# A nanobody on the helical face of a TPR protein

Let's begin with the surface our nanobody covers: a stretch of helices and connecting loops on a TPR repeat-containing protein from Planctomycetaceae, where hydrophobic side chains lie among polar and charged ones.

The target: MSDLNALYDEANQLKEQGNLEGAVEKLQQILAEDENYVLAHTALAVHLQRLGHNEQALAHAKKVVELEPNDPFSHAQLSVISQRCGRITEAEDALAHSQKMGGGGCGN

The starting nanobody: QVQLVESGGGLVQAGGSLRLSCAASGSVLSINFAGWYRQAPGKQRELVAAILPSGETNYGDFVKGRFTISRGNAKNTVYLQMNSLSVEDTAVYYCAAMEVDSSGGLYMYWGQGTQVTVSS

The predicted pose of the binder on its target:
Amino acid sequence: MSDLNALYDEANQLKEQGNLEGAVEKLQQILAEDENYVLAHTALAVHLQRLGHNEQALAHAKKVVELEPNDPFSHAQLSVISQRCGRITEAEDALAHSQKMGGGGCGN
Amino acid sequence: QVQLVESGGGLVQAGGSLRLSCAASGSVLSINFAGWYRQAPGKQRELVAAILPSGETNYGDFVKGRFTISRGNAKNTVYLQMNSLSVEDTAVYYCAAMEVDSSGGLYMYWGQGTQVTVSS
């Protein structure tokens, strides 16, 4: 068993170095061992959103709210990501028809 | 790149008080979500206190009115006043901020942490 708190610190170091892909990989290692590691989901939502993977980020943001319903950061994070996805879904039904987009209906 | 720097930690007797400070370059702590988290040995990092852009505050259940988060004027600082400390408050305390930029990008920043040790 890895020390998950140490892996989380390593992911933060990778993020500080600008290596968001490496940070994501570390965080996913954490979740493979403990799927309820709250801060790993929080960080993944942030990093995946910055990398343009908004649907994946949304899934992690929802998980954070499930695990920590009283943390205002979790709700703020979900709100930002949901609004992008909701805005695109509602305003772009025609875009869904043509569907040549990556990212599962979230984006831009 | 935003750097968050905590200060004010140390050793304190149970029942005592400490005031933690977090400073940053720019305006990240004056206009965005900011907060304090703590991590005790063997535990996950947990919310202590948060302050929203509106000035609204939120606290972890274990705080029970003992701590107060506030922003500094125009100096891009956030404070945590901790009163009635107990041994169970011993942890590394981290300053955190969450920024949404003008393009909708979401950023999360952490400080390096400051140790708080409460002795009985």

The binder's CDRs meet around target Pro72 and Phe73, and CDR3 runs on past Val46, Gln77 and Val80 to Gln49, Arg50 and Arg84. Its framework reaches target Asn5, Leu39 and Asp71. Numbering is sequential along each chain and follows no antibody scheme.

All structures and effects here are computed, not measured at the bench. We compare each mutant with the current lead, beginning with the starting nanobody.

## A34W + N58Q

In the prediction, A34W + N58Q seems to diminish affinity. Ala34 in CDR1 only grazes target Phe73, while Asn58 in CDR2 rests on target Pro72. With both enlarged, the binder cannot be placed reliably, and we cannot say which replacement is responsible. Neither is kept.

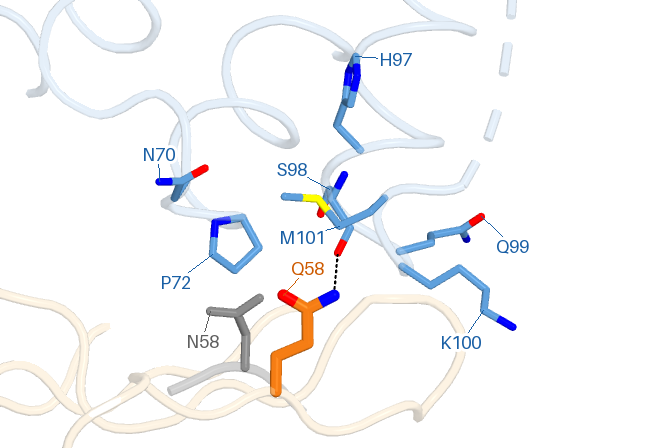
N58Q, with the old side chain gray, the new one orange, and target residues including Asn70 and Pro72 blue. Each close-up shows one of several predicted models, with close polar atoms joined by dashes; the text goes by what most predictions agree on, which may be fewer bonds.

## M98I

For predicted binding to the target, M98I is detrimental. Met98 in CDR3 lies against target Phe73 and Gln77. Isoleucine is also hydrophobic, but shorter and branched near the backbone, so it may lack the reach. Without a trustworthy pose, that remains a guess. Methionine stays.

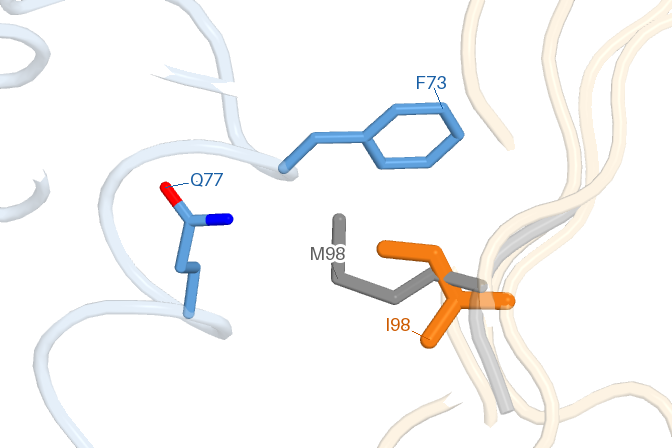
M98I laid onto the earlier design's pose, with target Phe73 and Gln77.

## L52Y

When you put L52Y into the binder, modelled affinity holds. Leu52 in CDR2 just brushes target Pro72, and tyrosine finds no lasting contact. A hydrogen bond appears between binder Gln44 and target Asp34, without evident benefit. We keep leucine.

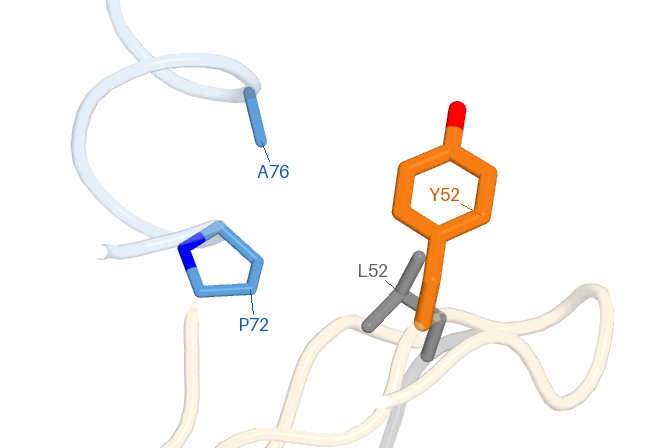
L52Y with target Pro72 and Ala76.

## L52W

In the presence of L52W, computed binding appears diminished. Leucine's light touch on target Pro72 gives way to an uncertain binding mode. Since tyrosine is tolerated, perhaps this edge of the interface accommodates one ring but not tryptophan's fused pair. The current lead stands.

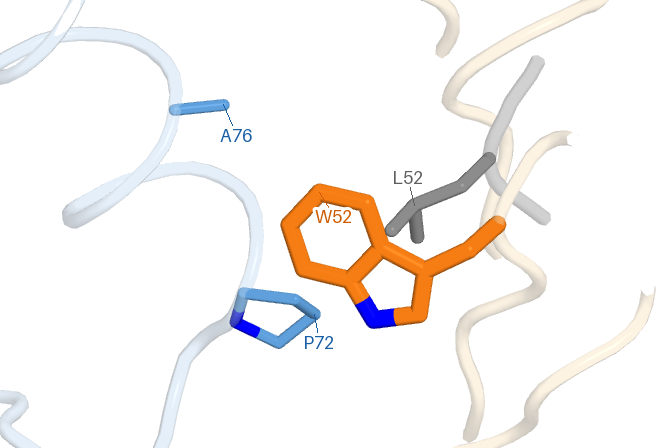
L52W with target Pro72 and Ala76.

## F33L

The predicted verdict on F33L: an improved binder. Phe33 in CDR1 sits against target Phe73 and Ala76, whereas leucine covers Pro72 and Phe73. Binder Ala96 now meets Phe73 too. The smaller side chain may let the binder settle more closely around that ring. This mutant becomes the current lead.

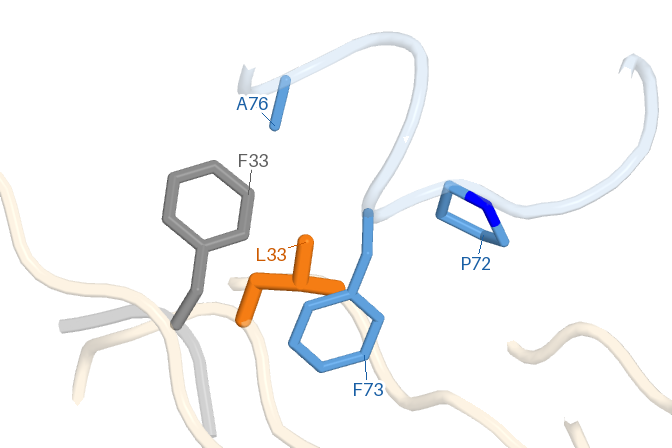
F33L with target Pro72, Phe73 and Ala76.

## L106F

L106F seems to diminish predicted affinity sharply. In the current lead, Leu106 of CDR3 nestles against target Gln77, Val80 and Ile81. Phenylalanine yields no dependable pose, and its broad, rigid ring may fit this helical surface less well. We stay with leucine.

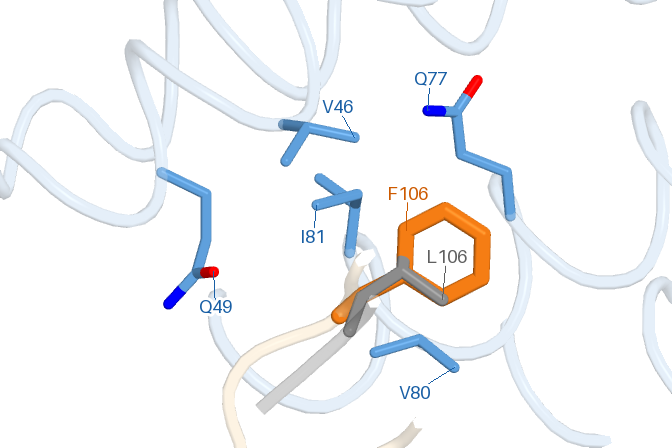
L106F with target Val46, Gln49, Gln77, Val80 and Ile81.

## G105N

For binding to the target, G105N is predicted to be beneficial. Gly105 in CDR3 hardly reaches target Arg84, but asparagine, whose amide oxygen is a natural acceptor for arginine, forms a hydrogen bond to it. That plausibly outweighs a lost bond between binder Gln44 and the backbone of target Val38. We carry G105N forward alongside F33L.

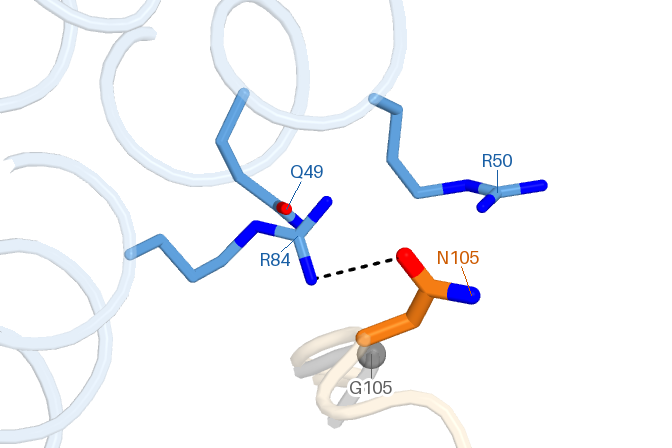
G105N with target Gln49, Arg50 and Arg84.

## V100P

When you put V100P into the binder, expected affinity falls steeply. Val100 in CDR3 leans on target Val80, and proline keeps no stable contact. Binder Met98 also leaves target Ala76, and binder Leu106 leaves Ile81, although framework Gln39 gains a hydrogen bond to target Asn5. Proline restricts the backbone, so it may distort the whole loop. Valine stays.

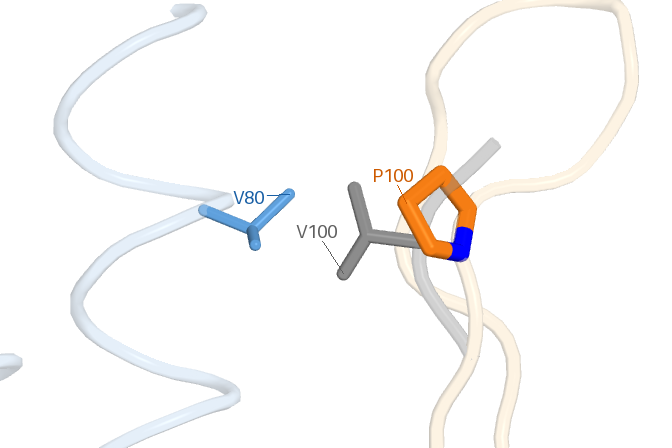
V100P with target Val80.

## A50F

In the presence of A50F, modelled binding appears greatly diminished. Little Ala50 in CDR2 touches both Pro72 and Phe73 of the target, while phenylalanine keeps only Pro72. Binder Leu52 loses Pro72, and binder Gln44 its hydrogen bond to target Asp34. The ring probably props apart surfaces that a methyl group allows to meet, and we set it aside.

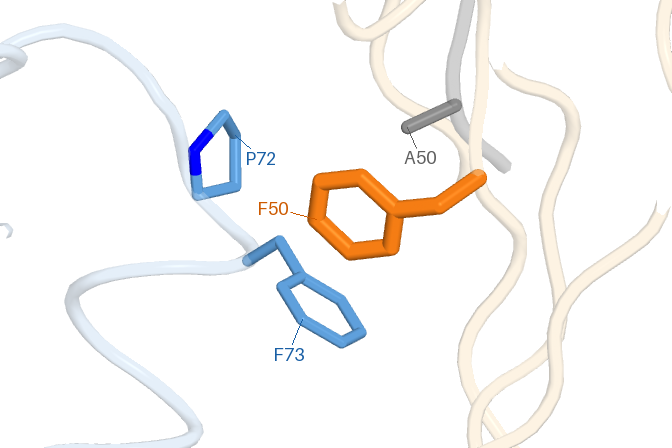
A50F with target Pro72 and Phe73.

## G35R

For G35R, the computed verdict is a badly impaired binder. Gly35 in CDR1 skims target Phe73. Arginine lies against that ring and forms salt bridges with target Glu68 and Asp71, and other contacts appear elsewhere, which all sounds attractive. But binder Tyr37 loses both its hydrogen bond to Asp71 and its contact with Phe73, and binder Gln44 leaves the target's own Tyr37. Fitting a large charged group here may cost more than the salt bridges repay. Glycine stays.

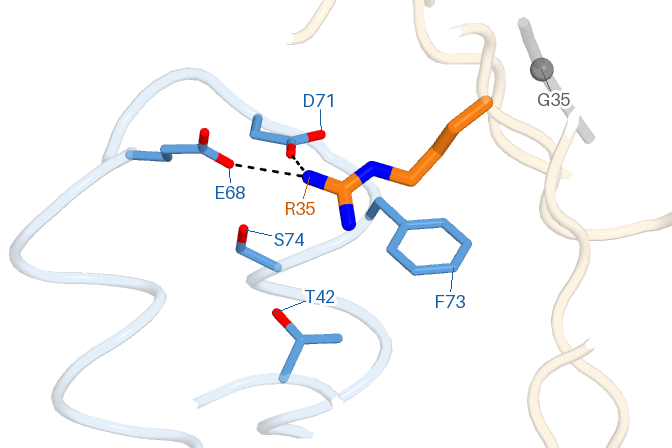
G35R with target Thr42, Glu68, Asp71, Phe73 and Ser74.

## N105Y + M108L

N105Y + M108L seems to enhance predicted affinity. Both positions are in CDR3. Tyr105 trades asparagine's hydrogen bond for packing against target Gln49, Arg50 and Arg84, long side chains that can lie along an aromatic face. Leu108 keeps methionine's contact with target Phe73, and its backbone gains a hydrogen bond to target Lys15. Meanwhile, binder Met98 and Leu106 give up target Ala76 and Ile81, respectively. We cannot divide the credit, and both replacements join the current lead.

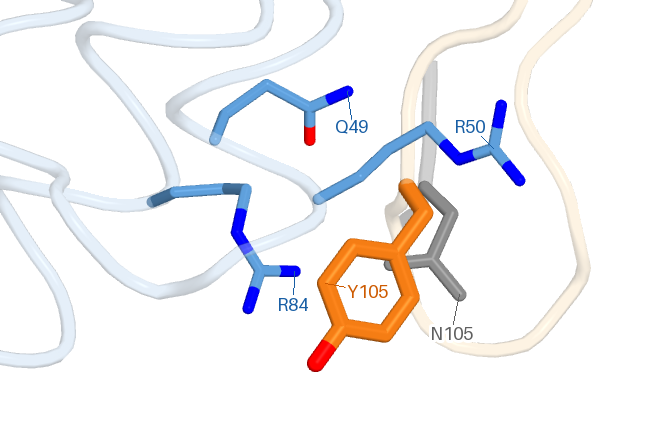
N105Y with target Gln49, Arg50 and Arg84.

## Y105D + L108E

For modelled binding, Y105D + L108E is detrimental. Asp105 swaps tyrosine's broad packing for a salt bridge with target Arg84. Glu108 meets target Val46 and hydrogen bonds to Gln77, but loses leucine's links to Phe73 and Lys15. Binder Leu106 regains target Ile81. Carboxylates are costly to strip of water, and these new partners may not compensate. Neither replacement is kept.

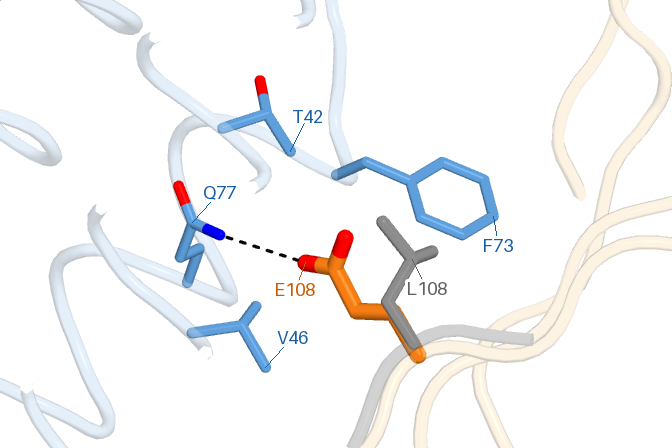
L108E with target Thr42, Val46, Phe73 and Gln77.

## A34D + L106T

When you put A34D + L106T into the binder, computed affinity drops a long way. Binder Ala34 lies at the fringe of target Phe73, while Leu106 now presses on target Val46, Gln77 and Val80, its backbone hydrogen bonded to Gln49. The mutant has no credible pose. A charge near the ring or a shorter, more polar residue at 106 could be to blame, and we take neither.

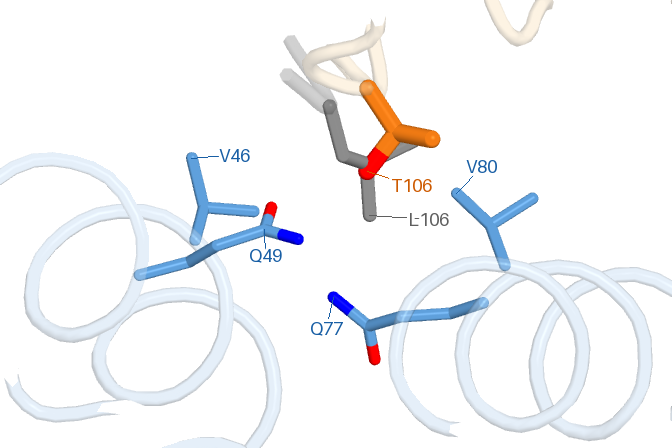
L106T with target Val46, Gln49, Gln77 and Val80.

## L106S

In the presence of L106S, predicted binding appears much diminished. Here position 106 changes alone. Serine only skims target Val46, Gln49 and Val80, losing leucine's packing and backbone hydrogen bond. Binder Ala50 also leaves target Phe73, and binder Tyr105 leaves Gln49. Serine is probably too small and polar for a patch built from valines. Leucine stays.

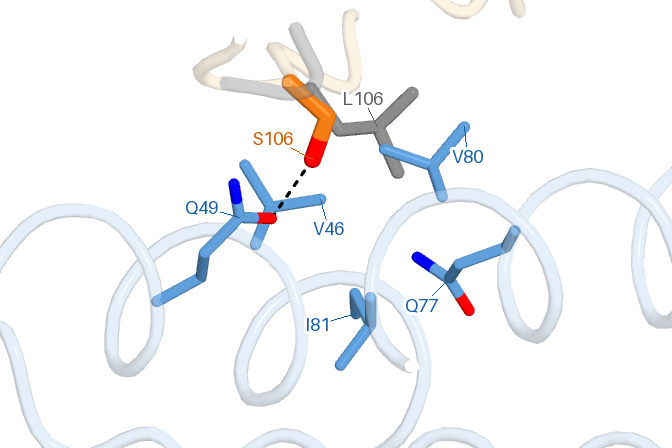
L106S with target Val46, Gln49, Gln77, Val80 and Ile81.

## A50L + L106I

The modelled verdict on A50L + L106I: a severely impaired binder. In the current lead, Ala50 fits against target Pro72 and Phe73, and Leu106 against Val46, Gln77 and Val80. The mutant's placement is too uncertain to read. Crowding at 50 would echo A50F, but isoleucine's different branching may matter too. We drop both.

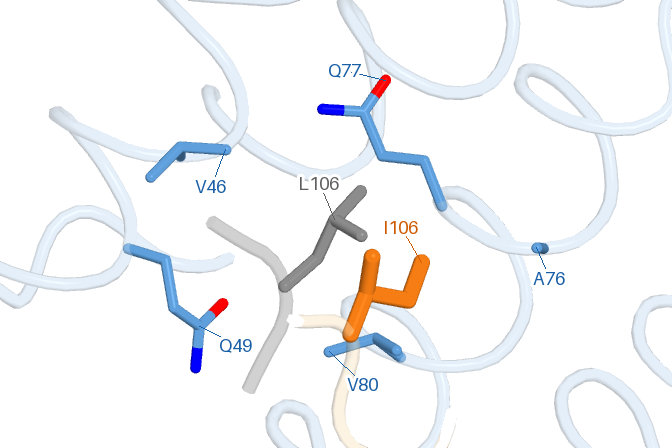
L106I with target Val46, Gln49, Ala76, Gln77 and Val80.

## N58V

N58V seems to leave predicted affinity intact. At this CDR2 position, asparagine and valine both rest on target Pro72, which suggests that the contact doesn't need an amide. With nothing gained, we keep asparagine.

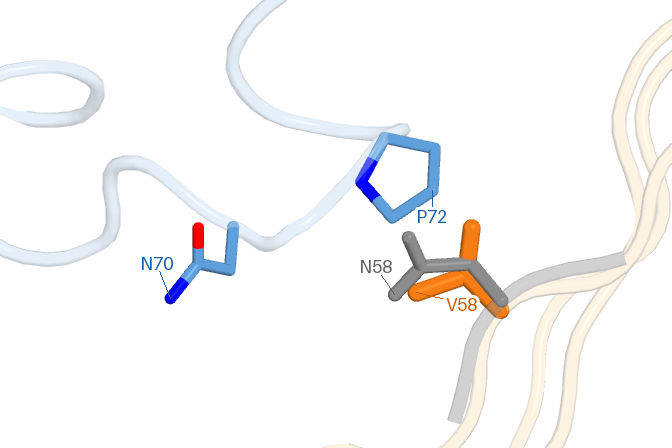
N58V with target Asn70 and Pro72.

## L33G + G104D

For computed binding, L33G + G104D is strongly detrimental. In CDR1, leucine's cover of target Pro72 and Phe73 shrinks to glycine's faint touch on Phe73. In CDR3, the backbone hydrogen bond from Gly104 to target Arg84 disappears, and aspartate forms no salt bridge in its place. Binder Asn58 gains a hydrogen bond to the backbone of target Asn70, but either loss could outweigh it. The current lead stands.

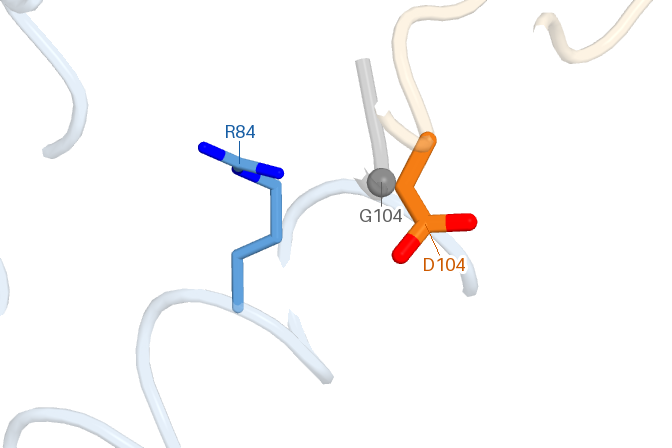
G104D with target Arg84.

## L106F alongside Tyr105 and Leu108

When you put L106F into this later lead, expected affinity falls, though less steeply than before. The ring keeps target Val46, Gln77 and Val80 and adds Ala76, but the backbone hydrogen bond to Gln49 is gone. Binder Met98 shifts from Gln77 to Ala76, while binder Gln39 and Tyr107 gain hydrogen bonds to target Asn5 and Arg50, respectively. Perhaps the ring fits only by nudging CDR3 out of position. We keep leucine.

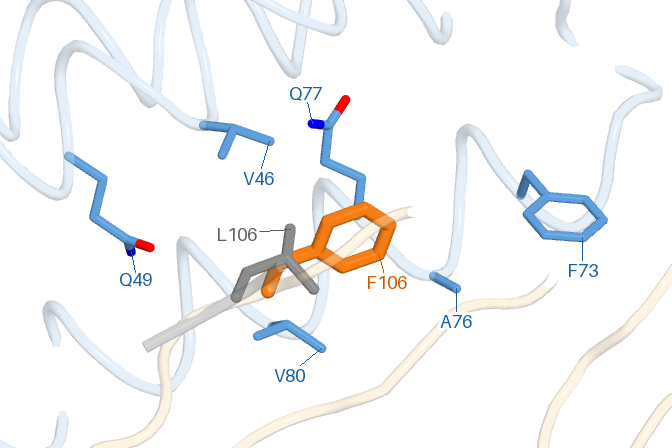
L106F with target Val46, Gln49, Phe73, Ala76, Gln77 and Val80.

## F33L + G105Y + M108L

The best design in the series carries F33L + G105Y + M108L, with position 105 passing through asparagine on the way. It is predicted to bind far better than the start, and its interface is modelled with confidence.

Its sequence: QVQLVESGGGLVQAGGSLRLSCAASGSVLSINLAGWYRQAPGKQRELVAAILPSGETNYGDFVKGRFTISRGNAKNTVYLQMNSLSVEDTAVYYCAAMEVDSSGYLYLYWGQGTQVTVSS

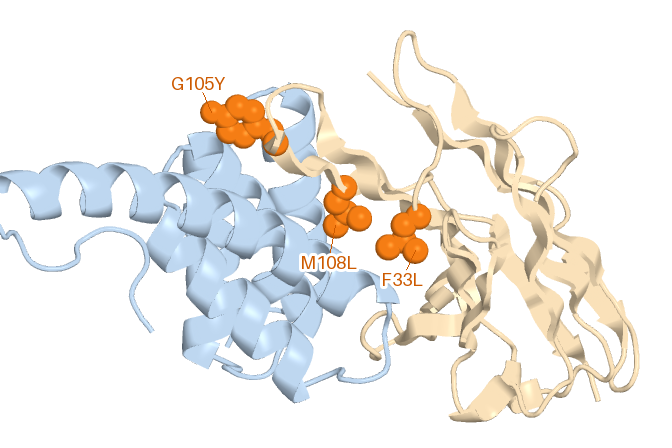
The whole final complex, with the target pale blue, the binder pale orange, and side chains that differ from the start as orange spheres.

So what does this target want? Around its Pro72 and Phe73, the predictions favor a close hydrophobic fit from the binder: leucine at 33, methionine at 98, leucine or methionine at 108, and small residues at 35 and 50. Framework Tyr37 adds packing and a hydrogen bond to target Asp71. Binder positions 52 and 58 allow some latitude, accepting tyrosine and valine, respectively.

Over target Val46, Gln77 and Val80, they favor binder Leu106 above every alternative tried, with Val100 alongside. Toward target Gln49, Arg50 and Arg84, they favor CDR3 backbone hydrogen bonds and a side chain at 105 that reaches across: asparagine or, better still in company with Leu108, tyrosine.

They disfavor bulk at binder positions 35 and 50, tryptophan at 52, proline at 100, and a small polar or aromatic residue at 106. Every mutant that adds a charge also ranks lower, although most carry a second replacement. On this surface, the predictions favor preserving snug packing over trading it for a salt bridge.